# Shaping a minibinder against a cyanobacterial SRPBCC protein

The target was an SRPBCC domain-containing protein from Cyanophyceae.

Target sequence: MLVRDYHTDIVINAPIQEVWAHLTDFSTYPEWNPVLGWIKGDFQVNGQIQMFVKPLDRSFYATLKRFKSPEVLAWVGVQVAPWFLSGEHYYRLEALNAHSTQLFHGEYFRGLASVFIKRTTLKDMEKTFVQHNQLLKERVEHG

The starting binder had 63 residues and three helices: MEPYDQEDDEGDEILLKLIFSDKNREEIKKELEKLKKKFEKGNDEERKKILREFIEVVKNLLQ

The target's site combined hydrophobic residues, including F60, V80, W83, F84, L112 and F116, with polar Q79 and T121 and positively charged R58 and K118. All structures and binding effects described here were predicted by a model, not measured in experiments.

Each variant was made from, and compared with, the working design, meaning the best so far. Substitutions always refer to the binder.

## Variant 1

P3D changed a loop residue without steady target contact, while E33V and F39R replaced helix 2 residues touching target W83 and L112, respectively. Predicted binding was much weaker, and the model could not place the binder confidently. A charge beside hydrophobic L112 may have contributed.

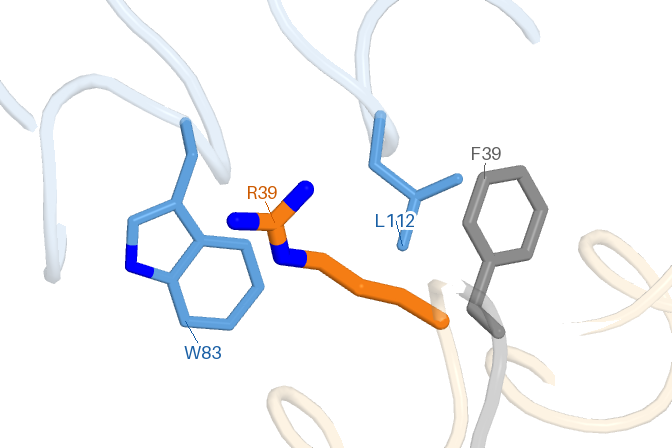
F39R near target W83 and L112, with the old side chain gray, the new one orange and target residues blue. Throughout, dashed lines are the polar contacts of just the one model drawn; the text follows the consensus of the predictions, so the two can differ.

## Variant 2

L15Y altered a helix 1 leucine lying against target F84, A113 and F116. It came with R25N and F39L, at residues contacting target Q79 and L112. Predicted affinity fell sharply, leaving no reliable pose. Tyrosine may have been too large or polar for that hydrophobic patch.

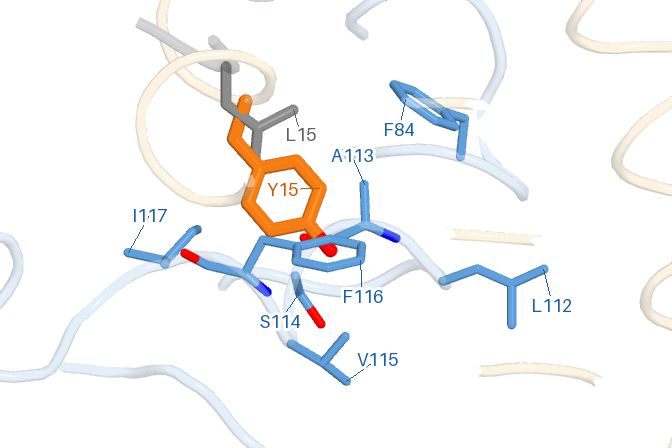
L15Y, overlaid on the earlier pose, near target F84, A113 and F116.

## Variant 3

V58K alone replaced a helix 3 valine that grazed target F84. By the model, this variant was far less likely to bind. No dependable complex emerged; lysine probably brought charge where the interface or the binder's own core needed a nonpolar group.

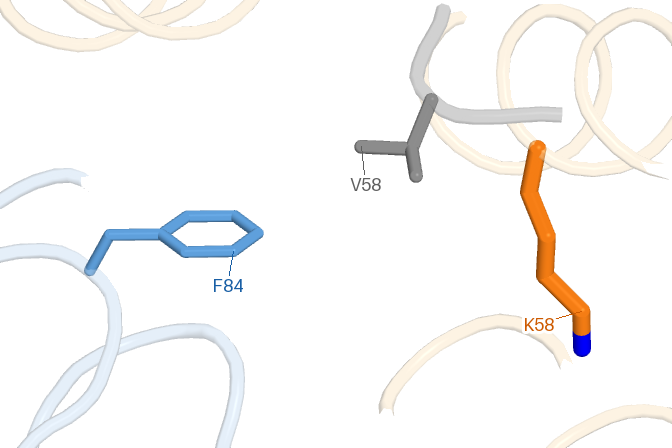
V58K, overlaid on the earlier pose, beside target F84.

## Variant 4

In helix 1, D8M changed an aspartate against target F116, and D12E one hydrogen-bonded to target T121 and the K118 backbone. In helix 3, F54M replaced a ring touching target W83, F84 and L112. Predicted binding was much stronger, and this became the working design.

Both methionines kept their predecessors' partners, while E12 retained the hydrogen bonds and added a salt bridge to K118. Glutamate's longer reach and the removal of charge beside F116 plausibly helped, though neither was tested alone.

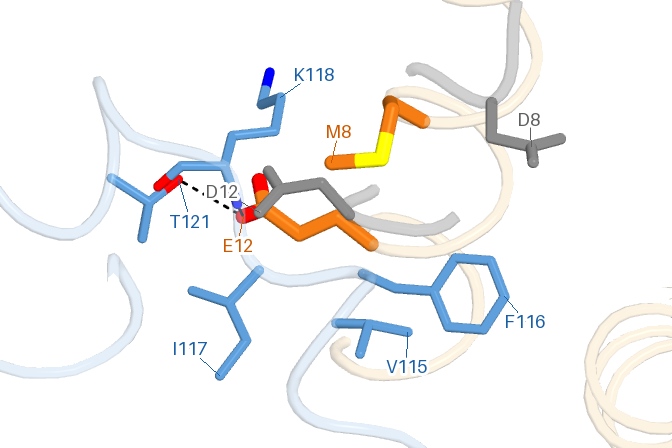
D12E and D8M near target F116, K118 and T121.

## Variant 5

M8R, I19W and K36W changed residues resting, respectively, on target F116, on F60 and Q79, and on W83. Predicted affinity fell. All three gained contacts, but R8 approached the target's R4, and binder L32 and E33 lost interactions with W83. Charge repulsion or crowding may have outweighed the added contact.

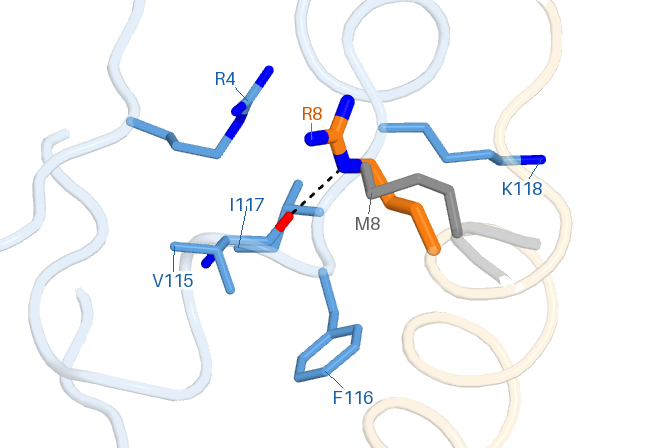
M8R near target R4, V115 and F116.

## Variant 6

L16H changed a helix 1 residue skimming target L56. In helix 2, L32Y replaced a leucine nestled against target V80, W83 and F84, and K36W a lysine on W83. Binding became far less likely by the model, which found no convincing pose. Two larger rings may have overcrowded the space around W83.

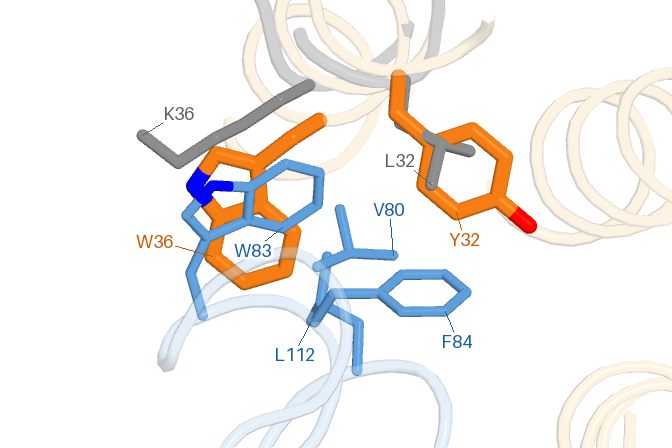
L32Y and K36W, overlaid on the earlier pose, near target V80, W83 and F84.

## Variant 7

Q6L changed a residue without a steady partner, M8T one against target F116, and E33D one hydrogen-bonded to target W83. Predicted binding was about the same, so none was kept.

L6 reached target V115 and F116, and binder Y4 and E7 gained contacts, while T8 and D33 only brushed the target. Gains may have offset losses, or these contacts mattered little.

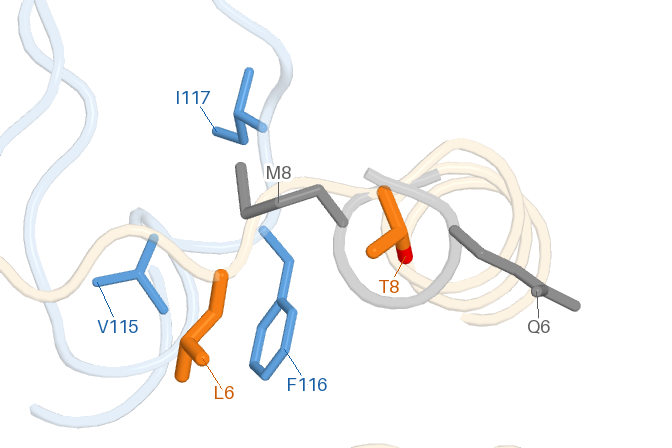
M8T and Q6L near target V115 and F116.

## Variant 8

L32Y, E33M and K36L all replaced helix 2 residues touching target W83. Predicted affinity dropped steeply, with no trustworthy placement. Suspicion fell on the tyrosine, shared with variant 6, although it again had companions.

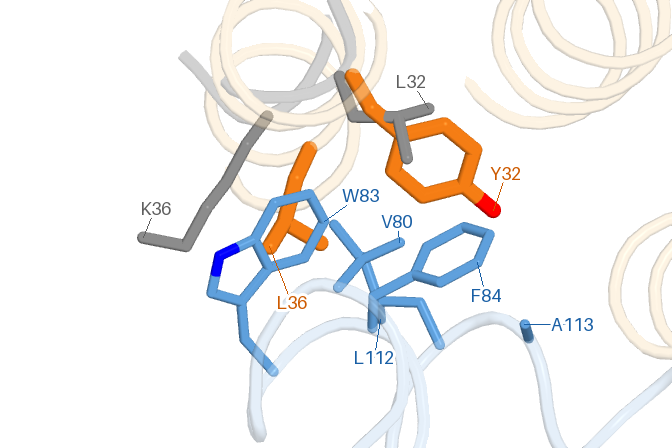
L32Y and K36L, overlaid on the earlier pose, near target W83, F84 and L112.

## Variant 9

D9Q replaced a helix 1 aspartate salt-bridged to target K118, while L32I and K36M changed neighbours of target W83. The result was much weaker predicted binding.

Q9 made only a hydrogen bond to K118. I32 kept its partners and M36 added target L112, but binder L15 and L18 lost target F84 and V80. The missing charge pair, or a shift caused by isoleucine's branching near the backbone, could have been responsible.

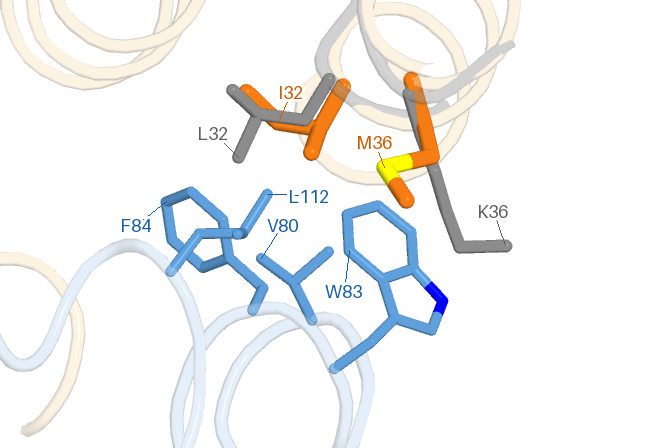
L32I and K36M near target V80, W83, F84 and L112.

## Variant 10

L16E changed the leucine lightly touching target L56, alongside L32Y and E33D at residues contacting target W83. The model judged binding far less likely and gave no reliable pose. Every variant carrying L32Y had now fared badly, suggesting little room there for a ring and its hydroxyl.

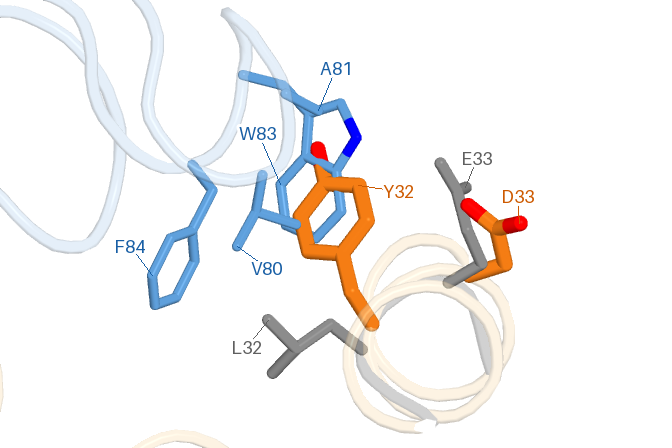
L32Y and E33D, overlaid on the earlier pose, near target V80, W83 and F84.

## Variant 11

L18N alone replaced a helix 1 leucine resting on target V80. Predicted affinity fell greatly. N18 had no lasting target contact, and binder I19, F20 and R25 lost interactions with target F60, R58 and Q79, respectively. Polar asparagine, also a poor helix former, probably unseated this part of the binder.

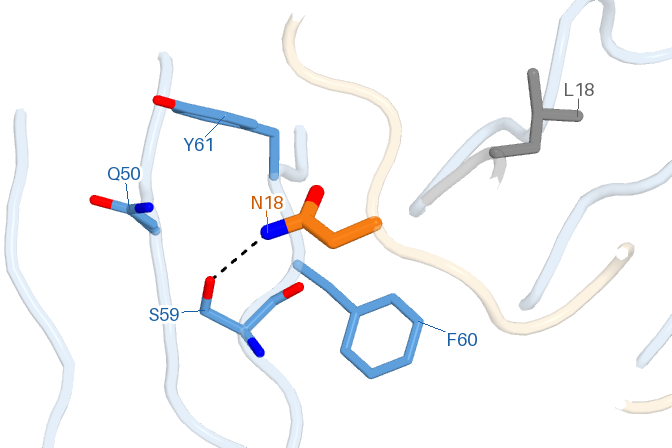
L18N, with the old binder overlaid on the new pose, near target Q50, S59, F60 and Y61.

## Variant 12

I19V shortened a helix 1 residue touching target F60 and Q79. E26G changed a helix 2 residue with no steady contact, and I55M a helix 3 residue on target F116. Predicted affinity rose, and all three entered the working design.

V19 kept its partners, G26 stayed off the target, and M55 reached F84 as well as F116. Binder L15 traded target F84 for L85 and F116. A smaller valine and a flexible methionine may together have let the helices settle better.

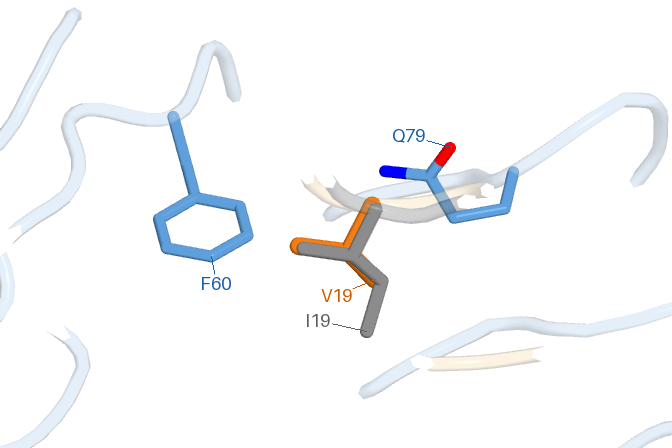
I19V beside target F60 and Q79.

## Variant 13

E7Q and I28R changed residues grazing target F116 and V80, respectively, and E33H replaced the hydrogen-bond partner of target W83. Predicted binding weakened greatly. R28 found no steady partner, H33 scarcely met W83, and binder L18, R25 and L32 lost contacts. Arginine at a formerly hydrophobic position may have disturbed helix 2.

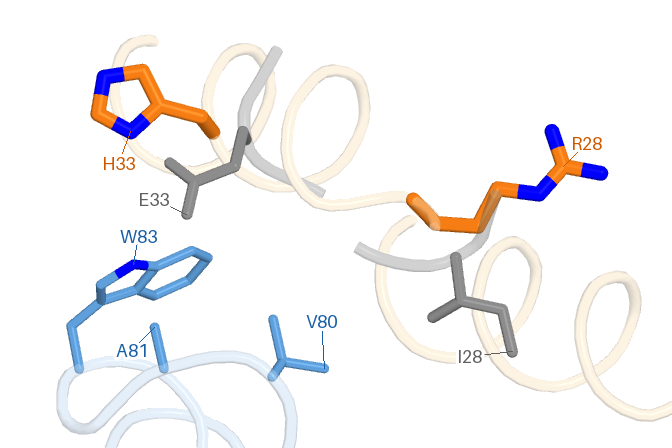
E33H and I28R near target V80, A81 and W83.

## Variant 14

E12N replaced the glutamate engaging target K118 and T121, while F20W and F39Q changed rings against target R58 and L112. This variant was less likely to bind, by the model.

W20 touched target L56 and Q39 still met L112. Shorter, neutral N12 kept its bond to the K118 backbone but lost the salt bridge and the T121 hydrogen bond, a plausible cause of the decline.

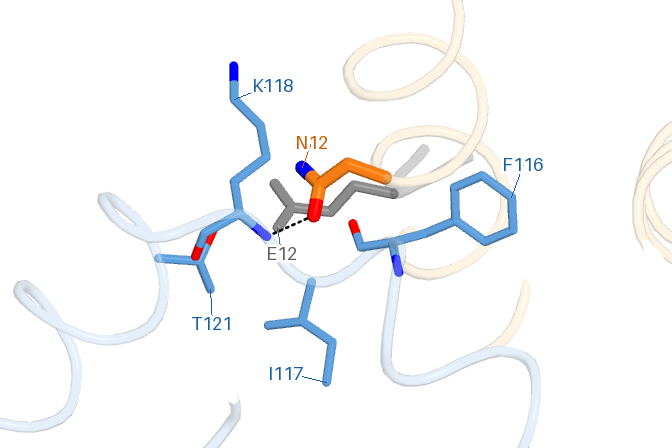
E12N near target K118 and T121.

## Variant 15

P3Y changed the loop proline that lacked steady contacts, V19E the valine on target F60 and Q79, and M55W the methionine on target F84 and F116. Predicted affinity plunged, and the binder's placement became uncertain. Charge against F60 and excess bulk at position 55 were both possible causes.

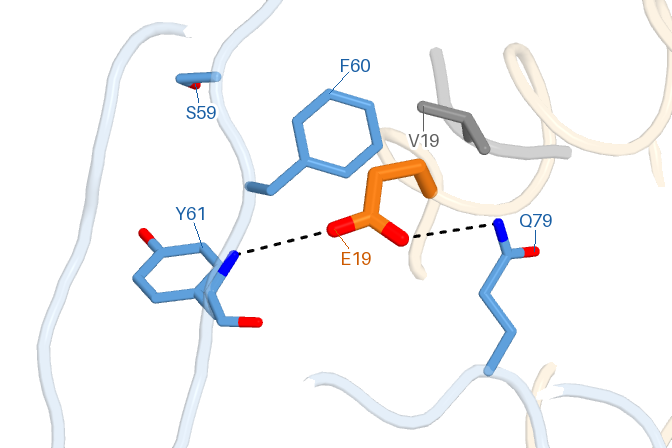
V19E near target F60 and Q79.

## Variant 16

F20L alone replaced a helix 1 phenylalanine lying against target R58. Predicted binding was stronger, and the substitution joined the working design.

L20 made a backbone hydrogen bond to R58, and binder D22 gained a salt bridge with the same arginine, restoring interactions seen at the start. The smaller side chain probably gave R58 room to reach these polar partners.

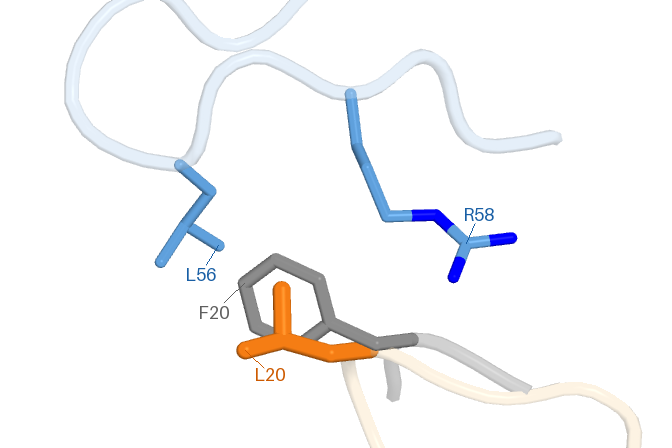
F20L near target L56 and R58.

## Variant 17

K36L alone changed the helix 2 lysine lying along target W83. Predicted affinity was essentially unchanged, and the working design kept lysine. L36 still touched W83, although binder E33 lost its hold on that ring. Lysine's hydrocarbon stem probably mattered more than its charge, and the E33 hydrogen bond appeared dispensable.

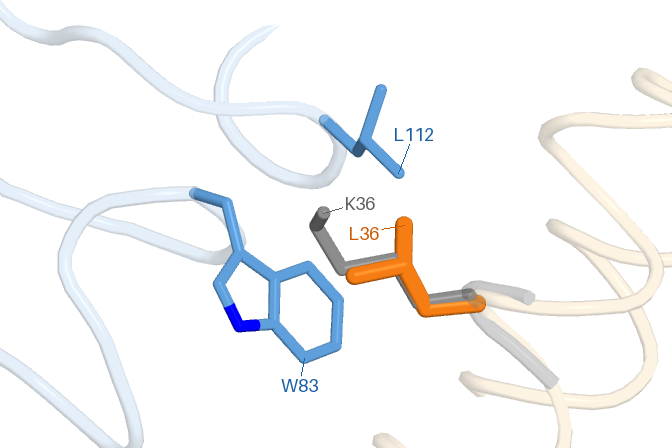
K36L near target W83 and L112.

## Variant 18

E7W and G11L enlarged helix 1 residues that only brushed target F116, while K36L again changed the lysine on target W83. Predicted binding was weaker.

L11 now pressed against F116, W7 still only skimmed it, and L36 stayed on W83. Because K36L alone had been neutral, the added bulk in helix 1 was the likelier cause, though the contacts did not show why.

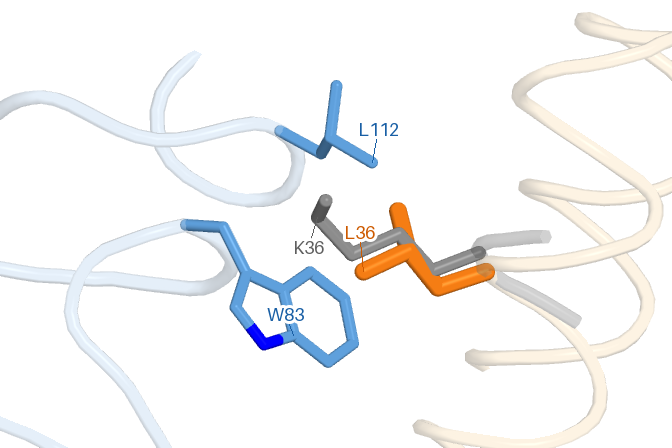
K36L beside target W83 and L112.

## The final design and what the target wants

Variant 16 was the best overall, carrying D8M, D12E, I19V, F20L, E26G, F54M and I55M. Its predicted binding was much stronger than the starting design's, and its interface was modelled confidently.

Final sequence: MEPYDQEMDEGEEILLKLVLSDKNRGEIKKELEKLKKKFEKGNDEERKKILREMMEVVKNLLQ

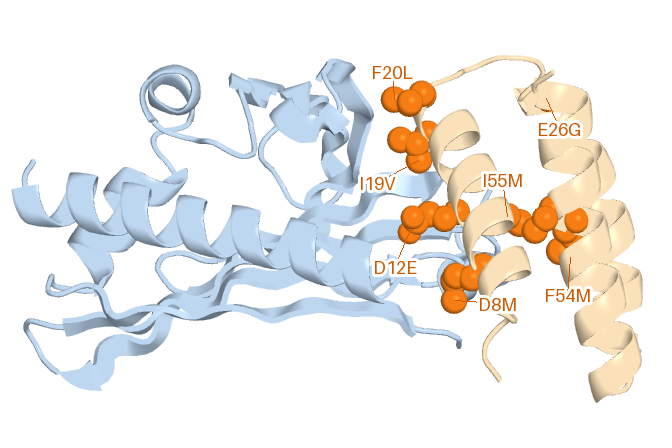
The final complex, with the target pale blue, the binder pale orange and side chains that differ from the start as orange spheres.

The predictions favored a hydrophobic face of moderately sized side chains drawn from all three helices. Leucines at binder positions 15, 18 and 32, methionines at 54 and 55, and valine at 58 covered the target patch around V80, W83, F84 and F116. Binder M8 and L51 also met F116, while V19 rested on target F60 and F39 on target L112. The evidence for staying nonpolar was clearest at 18 and 58, where single substitutions sharply weakened predicted binding.

Around that face, the model favored acidic partners for the target's positive charges: binder D9 and E12 for K118, and D22 for R58, helped by leucine rather than a ring at 20. Position 36 accepted either lysine or leucine.

More tentatively, since these substitutions came in groups, the predictions argued against large rings at binder positions 15, 19, 32 and 55, charge at 8, 19, 28 and 39, and removing the acids at 9 and 12. Added bulk often made new contacts without raising predicted affinity; the favored designs instead combined modest hydrophobic side chains with well-placed charge pairs.